# Side-chain changes in a minibinder against a Katanobacteria methyltransferase

Target methyltransferase, possibly a single domain: MNIIWVNKTREDLAQEFSGIGVEIGVEQGVFSEIICQNKNVQKLYSIDAWKSHREYRDHTHQQKLDKFYELSKIRLSPYDCELVRKFSSEAASDFMDKVLDFVYIDANHDYEHVTEDIEMWLKKVKSGGIISGHDYIRRKGQDKYYAVVQAVNDFVKANKIEELFIYRGEQPASWKFIKP

Starting 75-residue binder: SPSTEELVRLFREARRSIDRDDLDSALAAELRRIAASMSPEAARLAEEFVEGRTRRERRRAQRELKDVVIEDRME

This is the structural model for those sequences.
């Protein structure tokens, strides 16, 4: 496995996208809009549950997430973008295998969830398509983000993927590999 | 203040208007009404969209109006 460091941002990565894709983790739809402004992107599915997983969630926190969903609807309304208010695994079951040209994973930071997202969405992407995501951070004192680095690196190694691209023109960095 | 559904429909119709290179009088009236209810900046951007002579000008006005609307809803 070769790590290729790219002095570019996630906006630059989004300009490499084309065809039909998925973003996991949408929040207010800011990055979804950047993807949709790329004229090579035909259709985006913006997937986020907009829901707290906490057993006893603060109502203010859920109200914030509901507001983010409302803002995303407004922000993305001019584009060919479908908001999918589901958990990642539920949404993945809606897609046939090998139908997507790209995916961008920006949801959870823990090892298990990142690994599950990569595994699920890899199946949905065509050979030669882009598998990508956010939060590839190796900063000291940011131990929770090391889980994303570990999950991506372990996945790439275990699946004999030759090249991993790290877009370090901003922090947090984005990561990309091509589905064999 | 306008509902999310009204704003979603408004911006979709504005995009369709740009793509068709036309402007329905009902859309123009609704853009003006909604924008005026929000702020002088929104009202100005609605006029820029209505009076725009190119798709580029109208897309910019629509995008900037949407940004103002979103910033207002964040507060």
């Amino acid at each position: 496995m070769n790590i290729i460091w790219v002095n570019k941002t996630r906006e630059d990565l989004a300009q490499e996208f084309s065809g039909i894709g998925v973003e996991i983790g949408v929040e207010q739809g800011v990055f979804s809009e950047i993807i949709c402004q790329n004229k090579n992107v035909q259709k985006l599915y913006s997937i986020d549950a907009w829901k707290s997983h906490r057993e006893y969630r603060d109502h203010t926190h859920q109200q914030k997430l509901d507001k983010f969903y409302e803002l995303s609807k407004i922000r993305l309304s001019p584009y060919d973008c479908e908001l999918v208010r589901k958990f990642s695994s539920e949404a993945a079951s809606d897609f046939m295998d090998k139908v997507l040209d790209f995916v961008y994973i920006d949801a959870n930071h823990d090892y298990e969830h990142v690994t599950e997202d990569i595994e699920m969405w890899l199946k949905k992407v065509k050979s030669g398509g882009i598998i990508s995501g956010h939060d590839y951070i190796r900063r000291k004192g940011q131990d929770k983000y090391y889980a994303v680095v570990q999950a991506v690196n372990d996945f790439v190694k275990a699946n004999k993927i030759e090249e991993l691209f790290i877009y370090r023109g901003e922090q947090p960095a984005s990561w990309k590999f091509i589905k064999p | 203040s306008p509902s999310t559904e009204e704003l979603v429909r408004l911006f979709r119709e504005a995009r369709r208007s740009i793509d068709r290179d036309d402007l329905d009088s009902a859309l123009a009236a609704e853009l003006r009404r909604i924008a005026a209810s929000m702020s002088p900046e929104a009202a100005r951007l609605a006029e820029e969209f209505v009076e725009g002579r190119t798709r580029r000008e109208r897309r910019r006005a629509q995008r900037e109006l949407k940004d103002v609307v979103i910033e207002d809803r964040m507060e």

The site centres on a target helix carrying Lys67, Glu70, Leu71, Lys73, Ile74, Arg75 and Ser77, with Glu33 and the loop residues Pro78 and Tyr79 nearby. The binder's first and fourth helices lie against it, gathering Thr4, Leu7, Val8, Phe11 and Ile70 around target Ile74.

Every structure and binding effect here is computed, not measured. All changes are in the binder, and each variant is built from, and compared with, the best design so far.

## 1. Arg73→Tyr, Glu75→Ile

Binder Arg73, in helix 4, hydrogen-bonds through its backbone to target Lys67, which loop residue Glu75 grazes. Are these changes neutral for binding?

Prediction: No, they are detrimental. Tyr73 keeps the bond and meets target Lys67, Glu70, Leu71 and Ile74, while Ile75 stays peripheral. The contacts do not explain the decline, and neither change can be singled out.

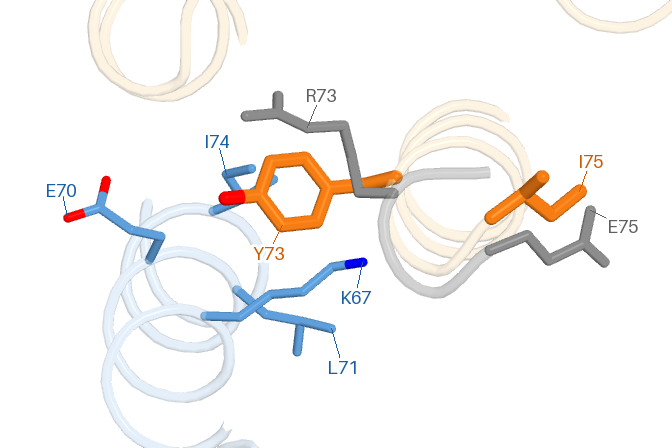
Arg73→Tyr and Glu75→Ile, with old side chains gray, new ones orange, and target Lys67, Glu70, Leu71 and Ile74 blue. Each close-up shows one of several predicted models, with close polar atoms joined by dashes; the description keeps to bonds found in a majority of the models.

## 2. Arg73→Leu

Binder Arg73 offers only its backbone bond to target Lys67. With leucine here, would binding get stronger?

Prediction: Yes, it would, and this becomes the best design so far. Leu73 retains the bond and rests against target Leu71, although binder Lys66 leaves target Ile74. Pairing two leucines probably shields nonpolar surface from water.

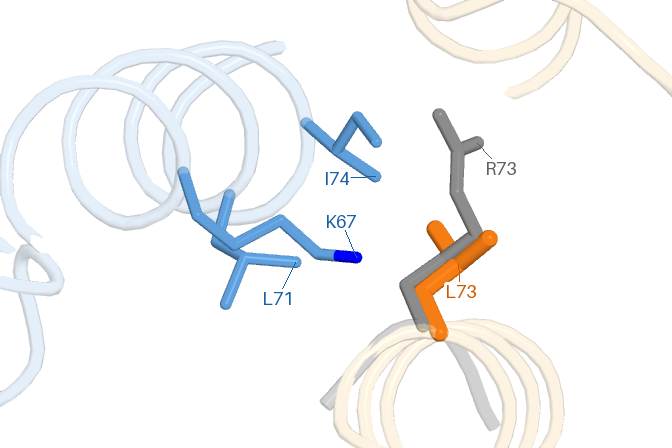
Arg73→Leu beside target Lys67, Leu71 and Ile74.

## 3. Phe11→Leu, Leu73→Gln

Binder Phe11, in helix 1, contacts target Ile74, and Leu73 covers target Leu71. Should we expect this pair to leave binding intact, or change it?

Prediction: Change it, much for the worse. No reliable bound arrangement emerges. A smaller side chain at 11 and a polar one at 73 could each reduce hydrophobic burial.

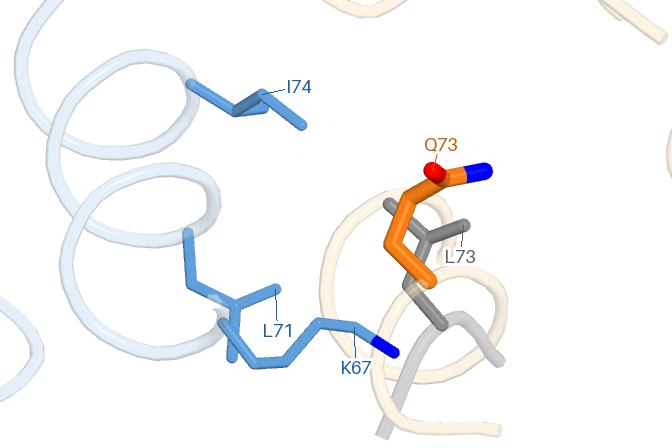
Leu73→Gln beside target Lys67, Leu71 and Ile74.

## 4. Val8→Glu, Arg15→Tyr

In binder helix 1, Val8 touches target Lys73, Ile74 and Ser77, while Arg15 lies on target Pro78 and hydrogen-bonds to its backbone. True or false: these changes weaken binding.

Prediction: True. Glu8 keeps the same neighbours, and Tyr15 meets target Pro78 and Tyr79 without the bond. Placing a charge against nonpolar Ile74 is a plausible cost, though it is not tested alone.

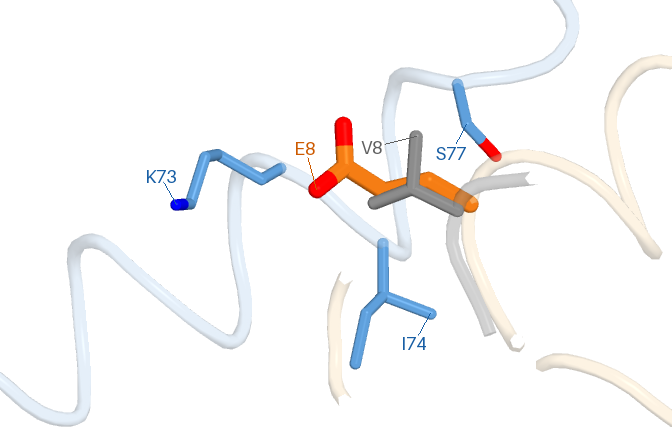
Val8→Glu beside target Lys73, Ile74 and Ser77.

## 5. Val8→Thr, Phe11→Arg, Lys66→Arg, Leu73→Phe

Binder Val8 and Phe11 flank target Ile74, and Leu73 meets target Leu71. Lys66, in helix 4, forms a salt bridge with target Glu33 and bonds to the backbone of target Arg75. Is this combination neutral?

Prediction: No, it is highly detrimental. The binder cannot be placed with confidence. Bringing polar threonine and charged arginine into the hydrophobic cluster may contribute.

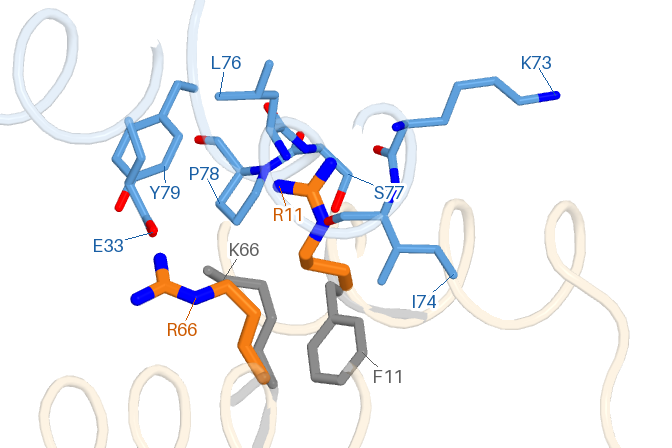
Lys66→Arg and Phe11→Arg, overlaid on the earlier design's pose, near target Glu33, Ile74, Ser77 and Pro78.

## 6. Ala42→Ile

Binder Ala42, in helix 3, has no lasting contact with the target. Would isoleucine strengthen binding?

Prediction: No, binding would weaken instead. Ile42 also stays off the target, so the contacts offer no explanation. Its bulk might disturb the binder's own fold.

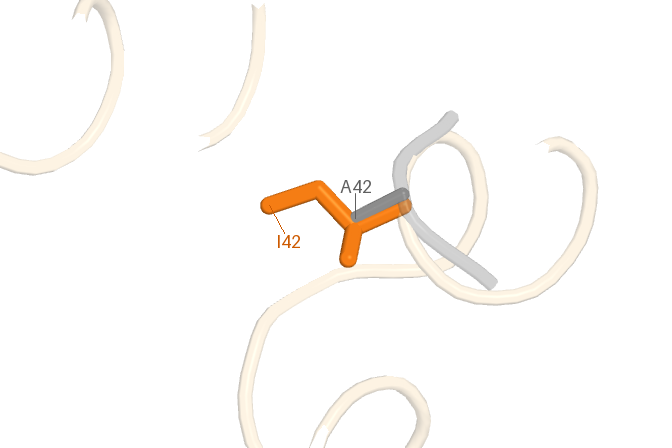
Ala42→Ile, with no target residue near enough to draw.

## 7. Thr4→Arg

Binder Thr4, early in helix 1, hydrogen-bonds to target Glu70 and nestles against Glu70, Lys73 and Ile74. Should arginine leave binding intact, or change it?

Prediction: Change it, greatly for the worse. No dependable pose is found. Although arginine could in principle pair with Glu70, it may be too long for this spot or be repelled by the target's nearby lysines.

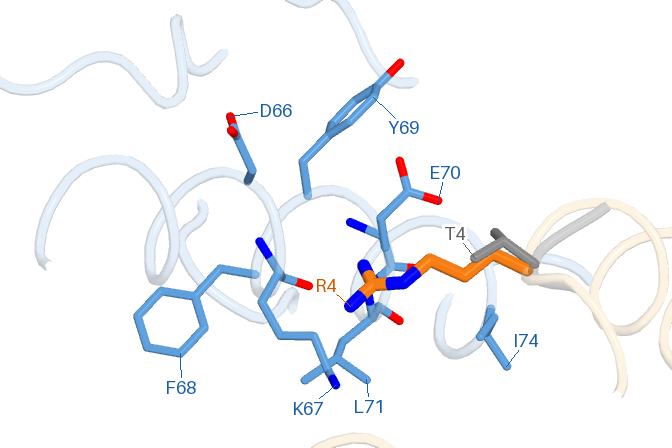
Thr4→Arg, overlaid on the earlier design's pose, near target Lys67, Glu70, Leu71 and Ile74.

## 8. Val8→Thr, Arg12→Gln, Leu73→Tyr, Met74→Arg

Binder Val8 and Leu73 cover target Ile74 and Leu71, respectively. Arg12 only brushes target Ser77, as Met74 does target Gln28 and Leu71. True or false: this variant binds more weakly.

Prediction: True, by a wide margin. Tyr73 spreads across the target helix and Arg74 reaches target Leu71, but Thr8 hardly engages. Hydrogen bonds from binder positions 15, 66 and 73 disappear. The losses apparently outweigh the added packing.

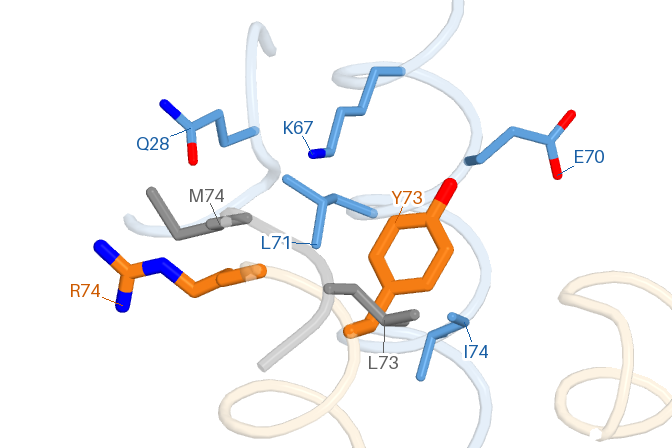
Leu73→Tyr and Met74→Arg beside target Gln28, Lys67, Glu70, Leu71 and Ile74.

## 9. Glu5→Asp, Leu7→Val, Val8→Phe, Arg12→Ser

In binder helix 1, Leu7 and Val8 press on target Ile74, while Glu5 and Arg12 skim target Lys73 and Ser77. Are these changes neutral?

Prediction: No, they are strongly detrimental. Asp5 gains a salt bridge to target Lys73 but sits near the like charge of target Glu70. Val7 still reaches Ile74, whereas Phe8 does not, and binder Arg15 and Lys66 lose their bonds to the target backbone. The helix probably seats less well.

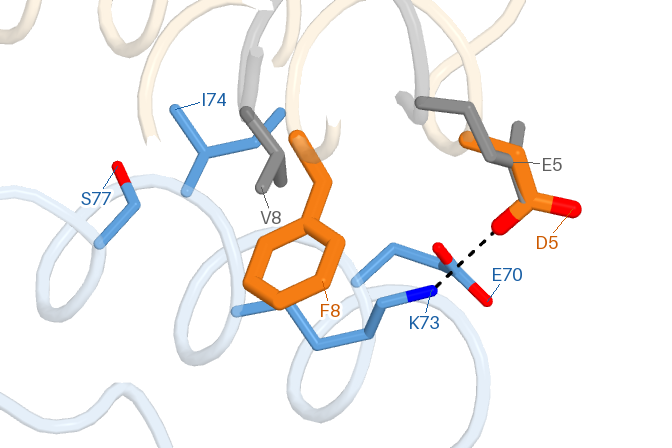
Val8→Phe and Glu5→Asp beside target Glu70, Lys73, Ile74 and Ser77.

## 10. Arg12→His, Leu73→Tyr

Binder Arg12 grazes target Ser77, and Leu73 engages target Lys67 and Leu71. Would two ring-bearing replacements strengthen binding?

Prediction: No, it would weaken sharply. His12 settles on Ser77 and Tyr73 packs broadly, but binder Phe11 leaves target Ile74, and positions 15, 66 and 73 lose hydrogen bonds. Every Tyr73 variant fares worse, suggesting that the ring fits awkwardly, though it is never tried alone.

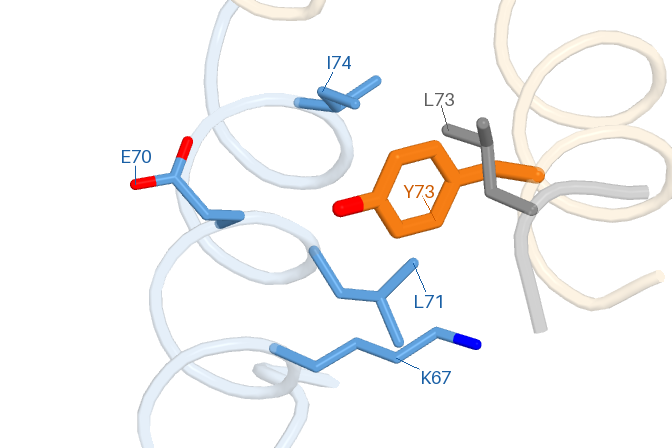
Leu73→Tyr beside target Lys67, Glu70, Leu71 and Ile74.

## 11. Thr4→His, Ile70→Asp

Binder Thr4 bonds to target Glu70, and Ile70, in helix 4, rests on target Ile74 and Arg75. Should we expect binding to stay intact, or change?

Prediction: It changes, much for the worse. The binder adopts a different pose in which neither new residue holds a contact. Burying aspartate beside Ile74 is probably costly, and histidine may crowd position 4.

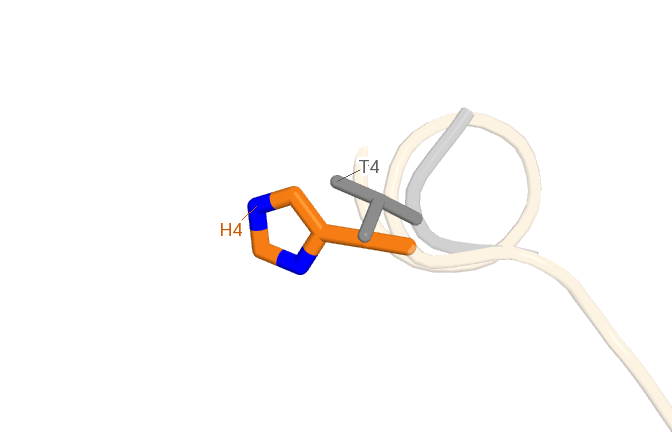
Thr4→His, with the old binder overlaid on the new pose and no target residue near enough to draw.

## 12. Thr4→Ile

Binder Thr4 both packs against the target helix and hydrogen-bonds to its Glu70. True or false: isoleucine makes a weaker binder.

Prediction: False; binding barely shifts, and the change is not kept. Ile4 loses the bond but still contacts target Glu70 and Ile74. Both residues branch at the beta carbon, so shape may matter more here than the hydroxyl.

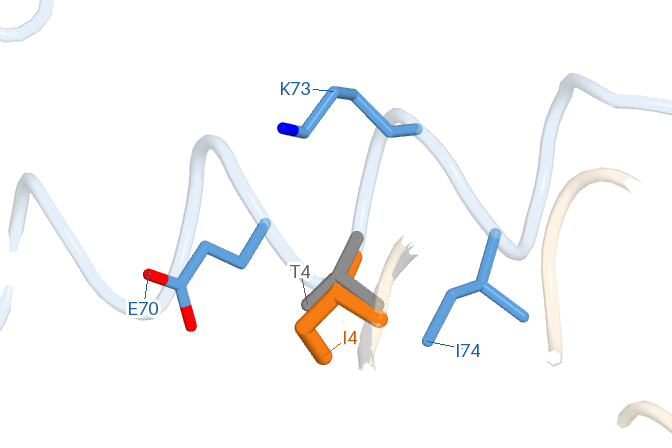
Thr4→Ile beside target Glu70, Lys73 and Ile74.

## 13. Arg15→Asp

Binder Arg15 touches target Pro78 and bonds to its backbone. Is reversing the charge neutral?

Prediction: Yes, roughly neutral, and arginine stays. Asp15 keeps the contact without the bond, while binder Arg63 reaches target Gln37. That hydrogen bond seems dispensable.

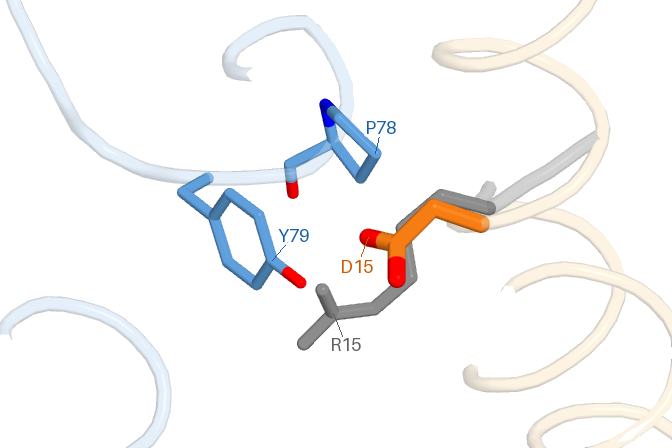
Arg15→Asp beside target Pro78 and Tyr79.

## 14. Glu5→Arg, Lys66→Leu, Ile70→Lys, Leu73→Asn

Binder Glu5 skims target Lys73, Lys66 pairs with target Glu33, and Ile70 and Leu73 cover target Ile74 and Leu71. Would these changes make binding stronger?

Prediction: No, far weaker, with no trustworthy pose. The variant removes a salt bridge partner and makes two hydrophobic positions polar, which likely spoils helix 4's match to the site.

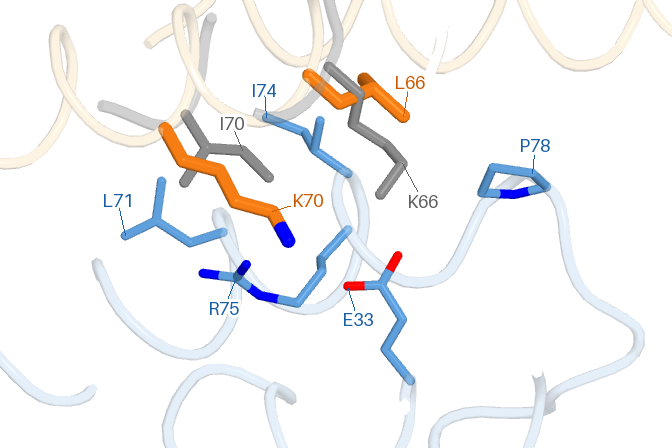
Lys66→Leu and Ile70→Lys, overlaid on the earlier design's pose, near target Glu33, Leu71, Ile74, Arg75 and Pro78.

## 15. Leu7→Val, Val8→Thr

Binder Leu7 and Val8 both lean on target Ile74. Should this pair leave binding intact, or change it?

Prediction: Change it, severely for the worse. Val7 keeps its contact, but Thr8 scarcely reaches target Lys73, Ile74 and Ser77, and binder Leu73 loses target Leu71. Threonine trades a methyl for a hydroxyl, which may suit this patch poorly, though shortening position 7 could also matter.

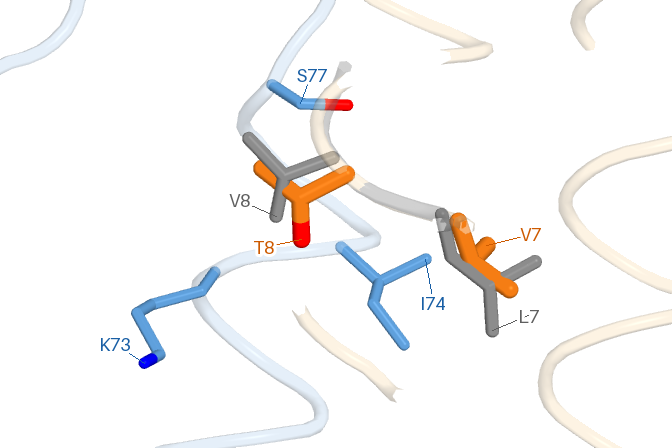
Val8→Thr and Leu7→Val beside target Lys73, Ile74 and Ser77.

## 16. Arg15→Gln, Leu73→Met

Binder Arg15 bonds to target Pro78, and Leu73 sits on target Leu71. True or false: these changes weaken binding.

Prediction: False; it stays about the same, and neither is kept. Gln15 touches Pro78 without the bond. Met73 reaches target Leu71 and Ile74, while binder Ile70 loses the latter. A flexible hydrophobic chain appears to be an adequate substitute for leucine.

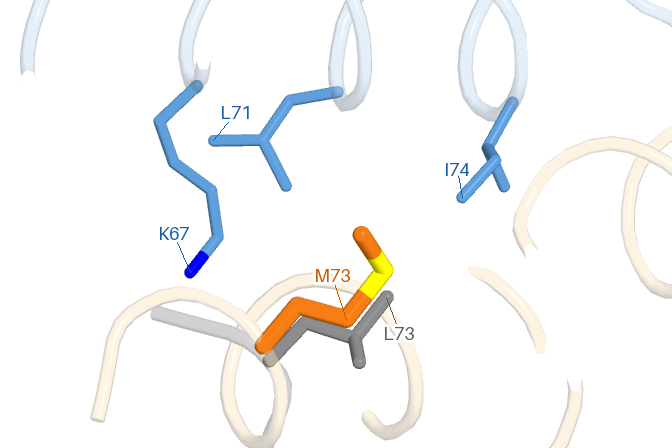
Leu73→Met beside target Lys67, Leu71 and Ile74.

## 17. Arg12→Lys, Arg63→Gln

Binder Arg12 brushes target Ser77, and Arg63, in helix 4, has no consistent target partner. Is this pair neutral?

Prediction: No, it is beneficial, and both changes join Leu73 in the best design so far. Lys12 packs against Ser77, and Gln63 hydrogen-bonds to target Glu33 and Tyr79. An amide can both donate and accept hydrogen bonds, which plausibly suits this polar edge, but either change could supply the gain.

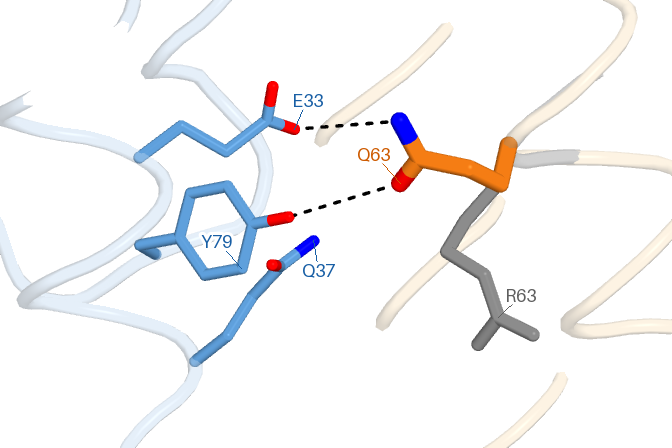
Arg63→Gln beside target Glu33, Gln37 and Tyr79.

## 18. Ser1→Gly, Arg15→Lys, Leu31→Val, Gln62→Met

Binder Ser1, at the terminus, and Leu31, in helix 2, lack steady target contacts. Arg15 bonds to target Pro78, which Gln62 grazes from helix 4. Would this variant bind more strongly?

Prediction: Yes, and all four changes are kept. Met62 and Lys15 both rest on Pro78, without the former hydrogen bond. Methionine against the nonpolar proline ring is a reasonable explanation, although its effect is not isolated.

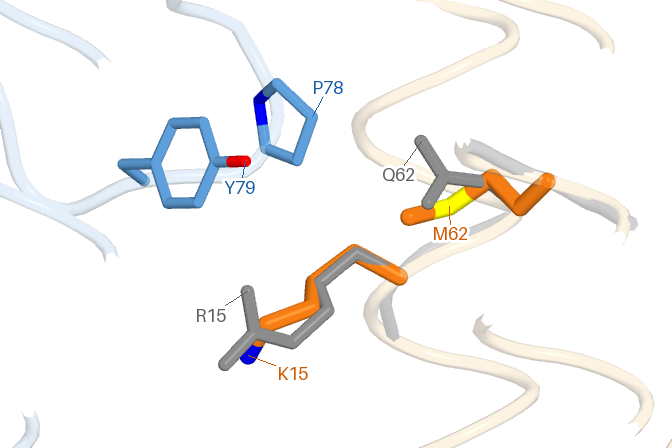
Arg15→Lys and Gln62→Met beside target Pro78 and Tyr79.

## What the target wants

Best design overall: GPSTEELVRLFKEAKRSIDRDDLDSALAAEVRRIAASMSPEAARLAEEFVEGRTRRERRRAMQELKDVVIEDLME

It carries Ser1→Gly, Arg12→Lys, Arg15→Lys, Leu31→Val, Gln62→Met, Arg63→Gln and Arg73→Leu. Its interface is confidently modelled, and its predicted binding is far better than the starting design's.

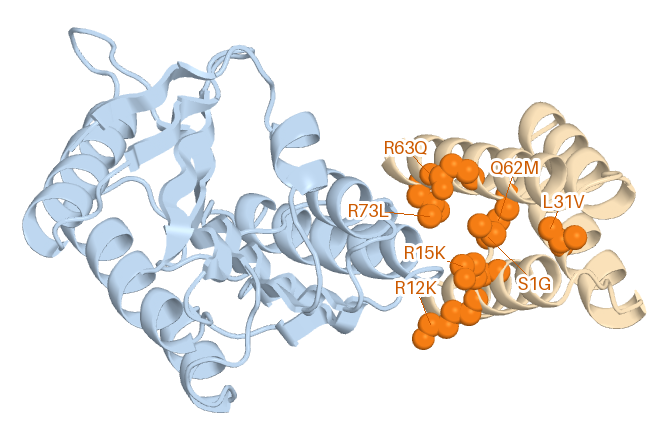
The final complex, with the target pale blue, the binder pale orange, and side chains that differ from the start as orange spheres.

The predictions favor a hydrophobic cluster around target Ile74, built from binder Leu7, Val8, Phe11 and Ile70, with threonine or isoleucine at position 4. For target Leu71 they favor leucine at binder position 73, with methionine apparently tolerated.

At the rim, the favored design pairs binder Lys66 with target Glu33, Gln63 with target Glu33 and Tyr79, Met62 with target Pro78, and Lys12 with target Ser77, though none of these is tested alone. Binder position 15 accepts several polar side chains of either charge.

The predictions disfavor arginine at binder position 4 and isoleucine at 42. Judging from combined changes, they also argue against tyrosine at 73 and against polar or charged side chains at 8, 11, 70 and 73, where the binder covers the target's nonpolar patch.